Nanobody design against a Paenibacillus DUF6171 family protein

Target sequence: MATPPCRGCPGAMEVTAEQIVRLTDVVRRTPSDCVPDDVYEQRLVRCRECESLLDSHTCRHCGCFVQVRALLKERGCPYPGGSRWAV

Starting nanobody, numbered sequentially along the chain: QVQLVETGGGLVQPGGSLRLSCAASGFTISHNPNGWARQVPGKGLEWVSYIDSDGLTIYQDSVKGRFTISRDNAKSTVYLQMNSLKPEDTAVYYCATFHYNYEKGRHEISWGQGTQVTVSS

Structure prediction before any mutation:
């Protein structure tokens, strides 16, 4: 995970793939919350093809990391008018 | 300008409790994912907990059942309740928010300054 700003130096930094991977690793430590790997990859394919995906990681409709949301079985695709995962 | 201020850290004995607070200004915290990360001296930053814009919570395995993340939208504040603390929880704890920077056209993580938590007999 990227190094945070120094102590006492609040700041902003670009979201990195490593930070997102680390967060998905946290989720995967509770496998009962997760969809099977094949479902996860199918969901990610749909997100990568979706016009609503920003910066390769954030869905504009929920402000969430798709790598995290797609892993969770209790979450659906928030696309207006119908899920892009259920097709 | 997004600003985050952590408070509530300190020295506590093993088995004790602390409540960390993260006050946000410059944006509405309820519309963004938020998280807590910690840095043990000499090690990299690791995620502890995360709350998405829908209120779904995620915890690192080592803290699950002991730590609780929550959000008070009226106060633009995120909390981390830490119970049953262990020496290995000793770290600087940072609050984070995930937001879109319209000027730069990208998503960013904003970090607070950190608050020290020390669990020691």
């Amino acid at each position: 995970m990227a190094t945070p700003p120094c102590r006492g130096c609040p700041g902003a930094m670009e979201v990195t793939a490593e930070q997102i991977v680390r967060l998905t690793d946290v989720v995967r430590r509770t496998p009962s919350d997760c969809v099977p790997d094949d479902v996860y990859e199918q969901r990610l394919v749909r997100c990568r093809e979706c016009e609503s995906l920003l910066d390769s990681h954030t869905c504009r409709h929920c402000g969430c990391f798709v790598q995290v949301r797609a892993l969770l079985k209790e979450r659906g695709c928030p696309y207006p008018g119908g899920s892009r995962w259920a097709v | 300008q997004v600003q985050l201020v952590e408070t509530g850290g300190g020295l506590v004995q093993p088995g004790g409790s602390l409540r960390l607070s993260c006050a946000a200004s410059g944006f509405t915290i309820s519309h963004n994912p938020n998280g807590w990360a910690r840095q043990v001296p000499g090690k990299g930053l690791e995620w502890v907990s995360y709350i998405d814009s829908d209120g779904l919570t995620i915890y690192q395995d080592s803290v699950k059942g002991r730590f609780t993340i929550s959000r008070d939208n009226a106060k633009s504040t995120v909390y981390l309740q830490m119970n049953s603390l262990k020496p290995e929880d000793t770290a600087v704890y940072y609050c984070a928010t995930f937001h879109y920077n319209y000027e730069k056209g990208r998503h960013e993580i904003s970090w607070g300054q950190g608050t020290q938590v020390t669990v020691s007999s």

All structures and binding effects here are computational predictions, not experimental measurements.

1. Q: The nanobody's Ile58, in CDR2, rests against the target's Val26 and Val27. Might the Ile58Pro mutant be expected to bind more poorly? A: Yes, poorer binding is expected, and no reliable pose emerges. Proline probably covers these helical valines less well and strains the binder's backbone.

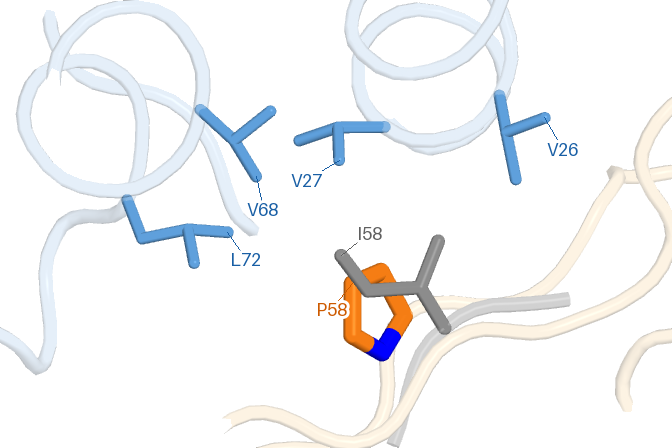
Ile58Pro beside target Val26, Val27, Val68 and Leu72, with the old side chain gray, the new one orange and target residues blue. In every panel, a dashed line is a polar contact in that particular model; the discussion ignores those that don't recur across predictions.

2. Q: Leu56, in CDR2, touches the target's Leu72 and Arg75. What is the call on Leu56Glu: keep, cut or indifferent? A: Cut; predicted binding worsens, and the binder's placement becomes uncertain. Despite the nearby arginine, a carboxylate may be costly to bury against Leu72.

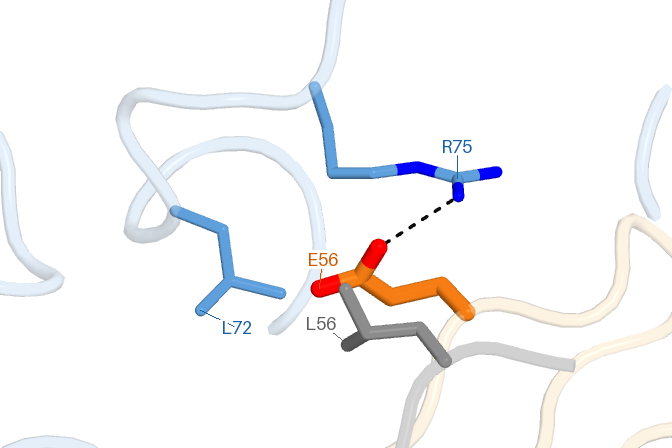
Leu56Glu with target Leu72 and Arg75.

3. Q: Arg106, in CDR3, forms a salt bridge with the target's Glu14. How does Arg106Glu affect predicted binding strength? A: It decreases, with no dependable model of the complex. Reversing the charge likely turns attraction into repulsion.

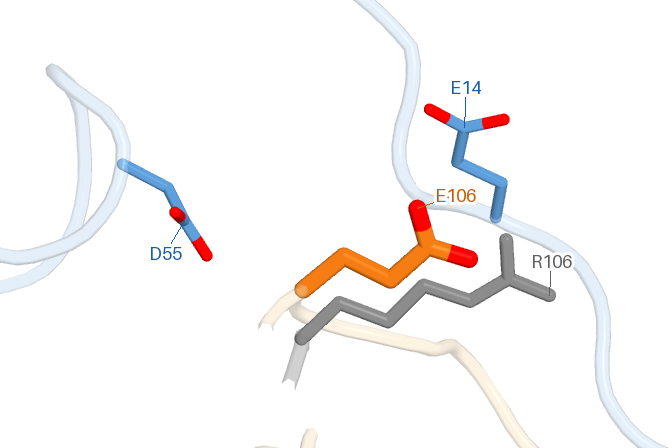
Arg106Glu with target Glu14 and Asp55.

4. Q: Ile58 lies against the target's Val26 and Val27. Is any binding penalty predicted from Ile58Thr? A: Yes, a penalty, and the pose is in doubt. Threonine keeps isoleucine's branching but is shorter and polar, which probably suits this greasy patch poorly.

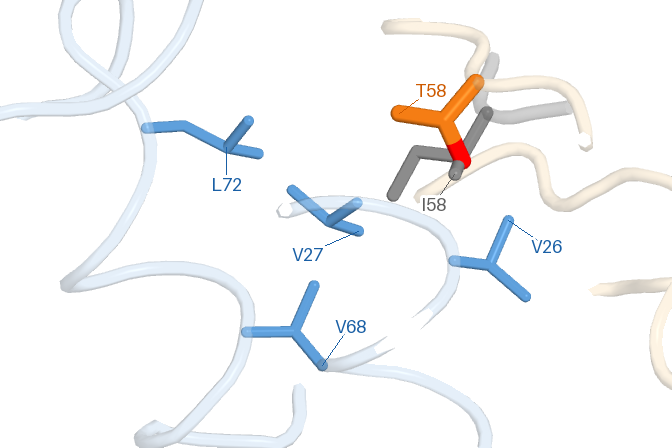
Ile58Thr with target Val26, Val27, Val68 and Leu72.

5. Q: His31, in CDR1, has no lasting contact with the target. Might His31Tyr be expected to weaken binding? A: No; predicted binding is similar, so the change is not kept. Tyrosine only grazes the target's Gly63, apparently too lightly to matter.

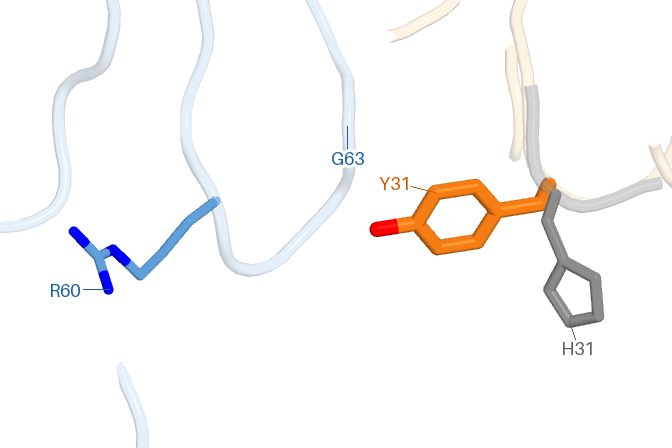
His31Tyr with target Arg60 and Gly63.

6. Q: Tyr50, in CDR2, leans on the target's Leu23. Keep, cut or indifferent for Tyr50Asp? A: Cut; predicted binding worsens, and the mutant finds no convincing pose. Aspartate presumably leaves a gap and puts charge against a hydrophobic helix face.

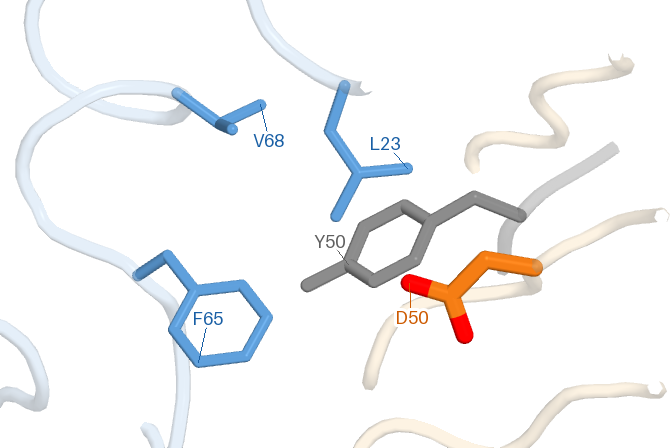
Tyr50Asp with target Leu23, Phe65 and Val68.

7. Q: Ile109, in CDR3, pairs its backbone with the target's Met13 and touches Val15 and Gln19. What impact is Ile109Arg predicted to have? A: Binding strength decreases, and the binding mode is unresolved. A long, charged side chain may not fit where compact isoleucine sits.

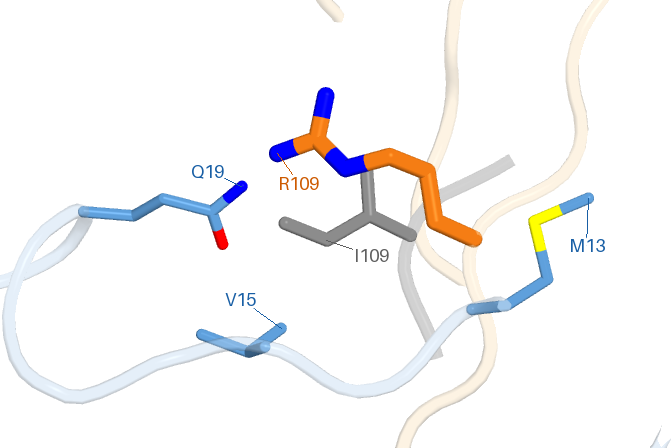
Ile109Arg with target Met13, Val15 and Gln19.

8. Q: His107, in CDR3, hydrogen-bonds to the target's Val15 and Asp55 and contacts Leu54, His57 and Thr58. Any predicted penalty from His107Thr? A: None; it is a large bonus, and this mutant becomes the working design. Threonine retains its backbone bonds to Val15 and Asp55, nestles against Val15 and Phe65, and hydrogen-bonds to Thr58. The binder's Tyr100 now reaches target Leu54 and Asp55. The smaller side chain seems to fit the pocket better while making room for that ring.

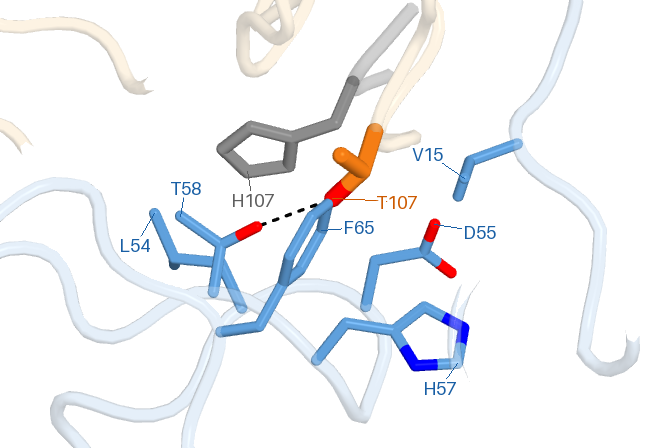
His107Thr with target Val15, Leu54, Asp55, His57, Thr58 and Phe65.

9. Q: In the new working design, Leu56 meets the target's Leu72 and Arg75. Should Leu56Ala be expected to bind more poorly? A: No; modelled binding is about equal, and leucine stays. Alanine just brushes Arg75, while the binder's Asp52 gains contact with target Cys64. Leucine's bulk looks dispensable, suggesting that glutamate's earlier trouble lay in its charge.

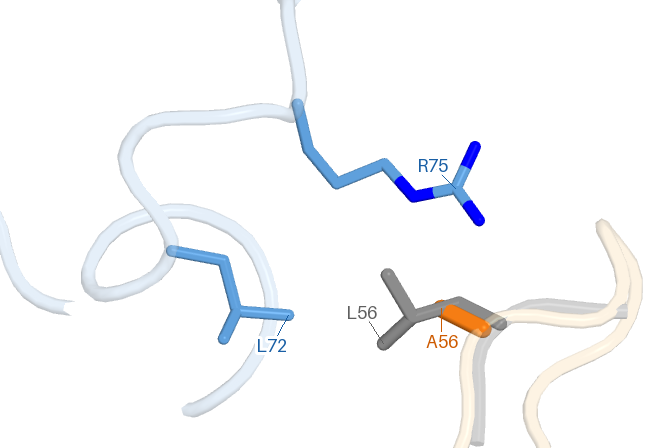
Leu56Ala with target Leu72 and Arg75.

10. Q: Pro33, in CDR1, sits against the target's Gly63. What is the call on Pro33Ala? A: Keep; predicted binding improves, and the change joins the working design. Alanine forms a backbone hydrogen bond with Gly63, plausibly because it has the amide hydrogen that proline lacks. The binder's Tyr50 also bonds to the backbone of target Phe65, while its Asp52 and Gln1 reach target Cys62 and Gly11, respectively.

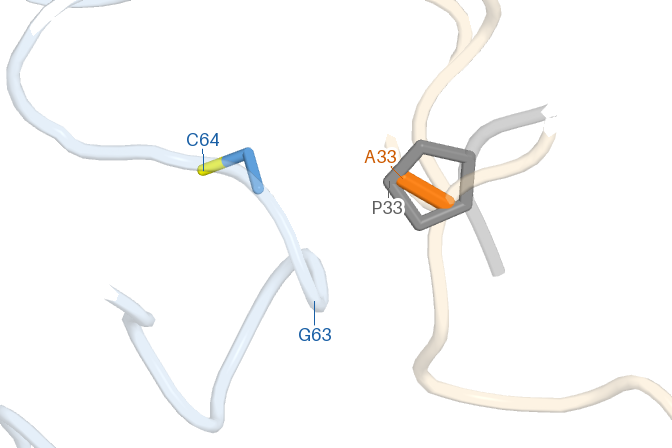
Pro33Ala with target Gly63 and Cys64.

11. Q: Thr57, in CDR2, makes no consistent target contact. How does Thr57Ala affect predicted binding strength? A: It decreases. Alanine makes no steady contact either, but the binder's Asp52 loses target Cys62 and Cys64, and its Gln1 loses Gly11. The effect seems indirect: threonine may help hold CDR2 in shape.

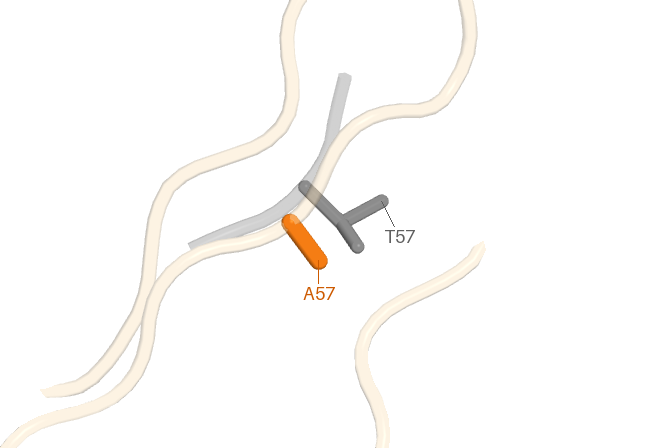
Thr57Ala, with no target residue near enough to draw.

12. Q: Ile109 now touches the target's Gln19 and still pairs with the Met13 backbone. Any predicted penalty from Ile109Leu? A: Yes, a large one. The backbone bond survives, but the Gln19 contact goes. The binder's Leu45 and Trp47 also lose target Met1, and its Gln1 loses Gly11. Since leucine is just as hydrophobic, shape probably matters: isoleucine branches next to the backbone, which favors an extended chain.

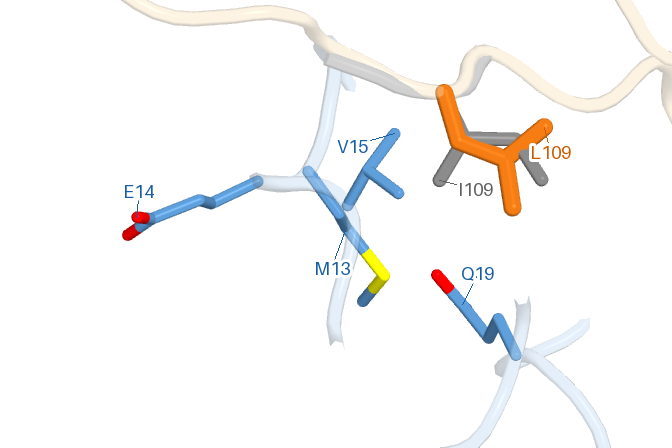
Ile109Leu with target Met13, Glu14, Val15 and Gln19.

13. Q: Ser110, in CDR3, only skims the target's Ala12. Might Ser110Pro be expected to bind more poorly? A: Yes, much poorer binding is expected. Proline skims Ala12 too, and the binder's Ile109 gains target Val15, but the contacts with target Met1 and Gly11 vanish again. Local contacts explain little; proline may distort the backbone running alongside the target.

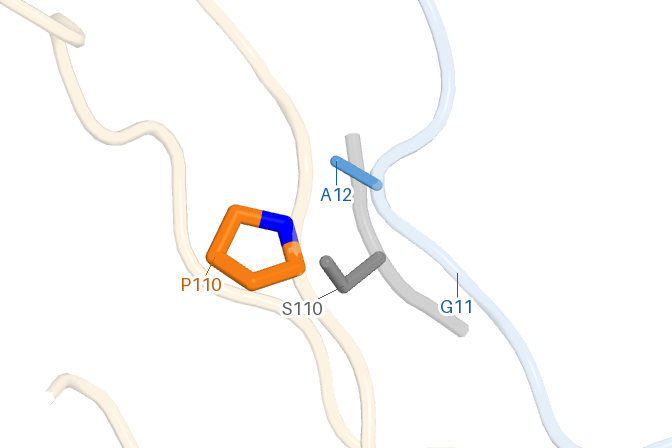
Ser110Pro with target Gly11 and Ala12.

14. Q: The backbone of Gly55, in CDR2, hydrogen-bonds to the target's Arg75. Keep, cut or indifferent for Gly55Ala? A: Indifferent; predicted binding is flat, and glycine stays. The bond persists, presumably because it needs no side chain. The binder's Asp54 loses its salt bridge and backbone bond to Arg75, and its Gln1 leaves target Gly11, at no evident net cost.

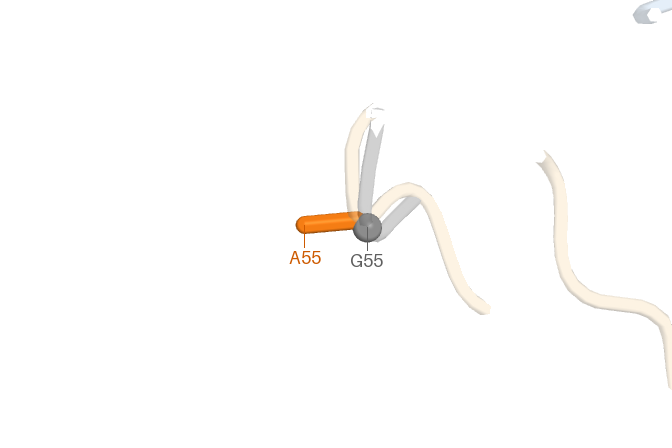
Gly55Ala, with no target residue close enough to show.

15. Q: Tyr50 now lies against the target's Leu23 and Phe65 and hydrogen-bonds to the Phe65 backbone. What is the predicted impact of Tyr50Gln? A: Binding strength falls sharply, and no trustworthy pose remains. Glutamine can hydrogen-bond and carries no charge, so this result and the aspartate one both point to a need for the ring's broad surface.

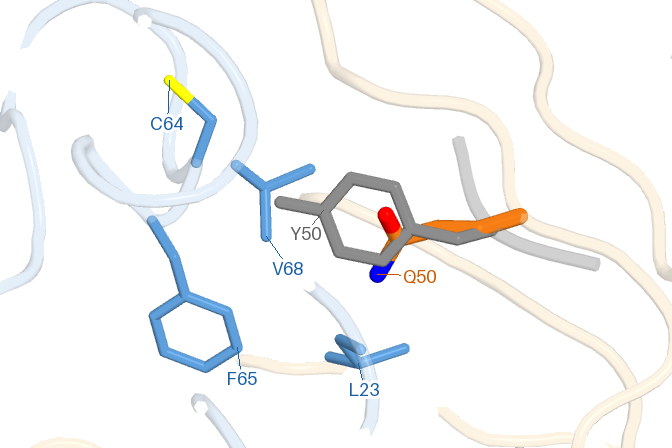
Tyr50Gln with target Leu23, Cys64, Phe65 and Val68.

16. Q: With Ala33 in place, Leu56 touches the target's Arg69, Leu72 and Arg75. Any predicted penalty from Leu56Ala in this setting? A: None; it is a bonus, and the working design takes it. Alanine contacts only Arg75, while the binder's Tyr50, Ile58 and Asp61 gain target Val68, Leu23 and Arg29, respectively. The Asp54 bonds to target Arg75 and the Gln1 contact with target Gly11 are lost. Trimming leucine may let the binder settle closer to the helices. The same change was neutral before Pro33Ala, so its value appears to depend on context.

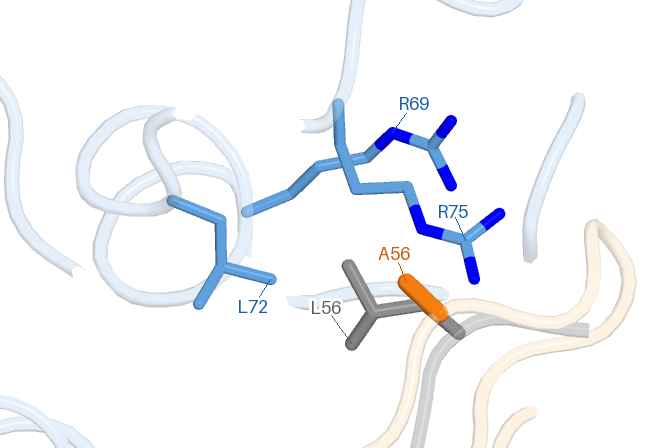
Leu56Ala with target Arg69, Leu72 and Arg75.

17. Q: Ile58 is now surrounded by the target's Leu23, Val26, Val27, Val68 and Leu72. Might Ile58Phe be expected to weaken binding? A: Yes, far poorer binding is expected. Phenylalanine keeps only Val27 and Leu72. The binder's Tyr50 loses target Phe65, and its Asp52 trades target Cys62 for a salt bridge with Arg75. The ring is probably too bulky for the pocket and displaces its neighbors.

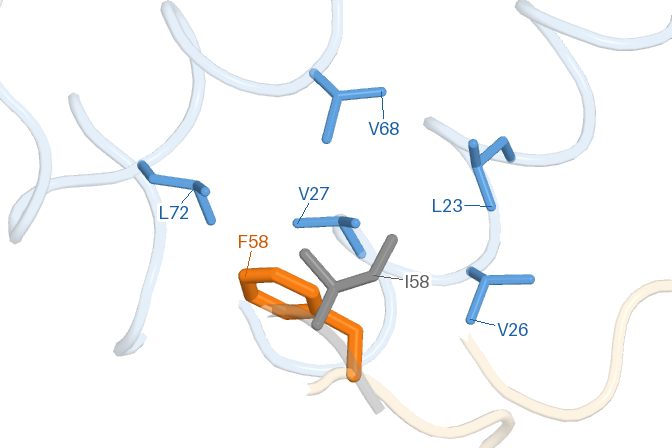
Ile58Phe with target Leu23, Val26, Val27, Val68 and Leu72.

The best design carries Pro33Ala, Leu56Ala and His107Thr. It has a confidently modelled interface and is predicted to bind far better than the starting nanobody.

Final sequence: QVQLVETGGGLVQPGGSLRLSCAASGFTISHNANGWARQVPGKGLEWVSYIDSDGATIYQDSVKGRFTISRDNAKSTVYLQMNSLKPEDTAVYYCATFHYNYEKGRTEISWGQGTQVTVSS

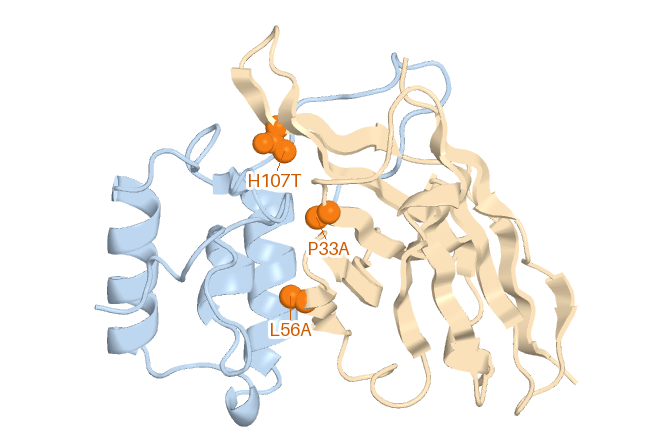
The final complex, with the target pale blue, the binder pale orange and side chains that differ from the start as orange spheres.

For this target, the predictions favor close fit over added bulk. In CDR2, they favor Ile58 in the hydrophobic pocket around target Val26, Val27 and Val68, and aromatic Tyr50 against target Leu23 and Phe65. Small alanine is preferred at binder position 56, once Ala33 offers its backbone to target Gly63.

In CDR3, they favor backbone pairing with target Met13 and Val15, supported by branched Ile109 and small, polar Thr107, with positive Arg106 facing target Glu14. Binder positions 31 and 55 tolerate the changes tried, without gain.

The predictions argue against proline at binder positions 33, 58 and 110, acidic side chains at 50, 56 and 106, and glutamine at 50. They also disfavor threonine or phenylalanine at 58, leucine or arginine at 109, and trimming Thr57 to alanine, even though that residue makes no steady contact itself.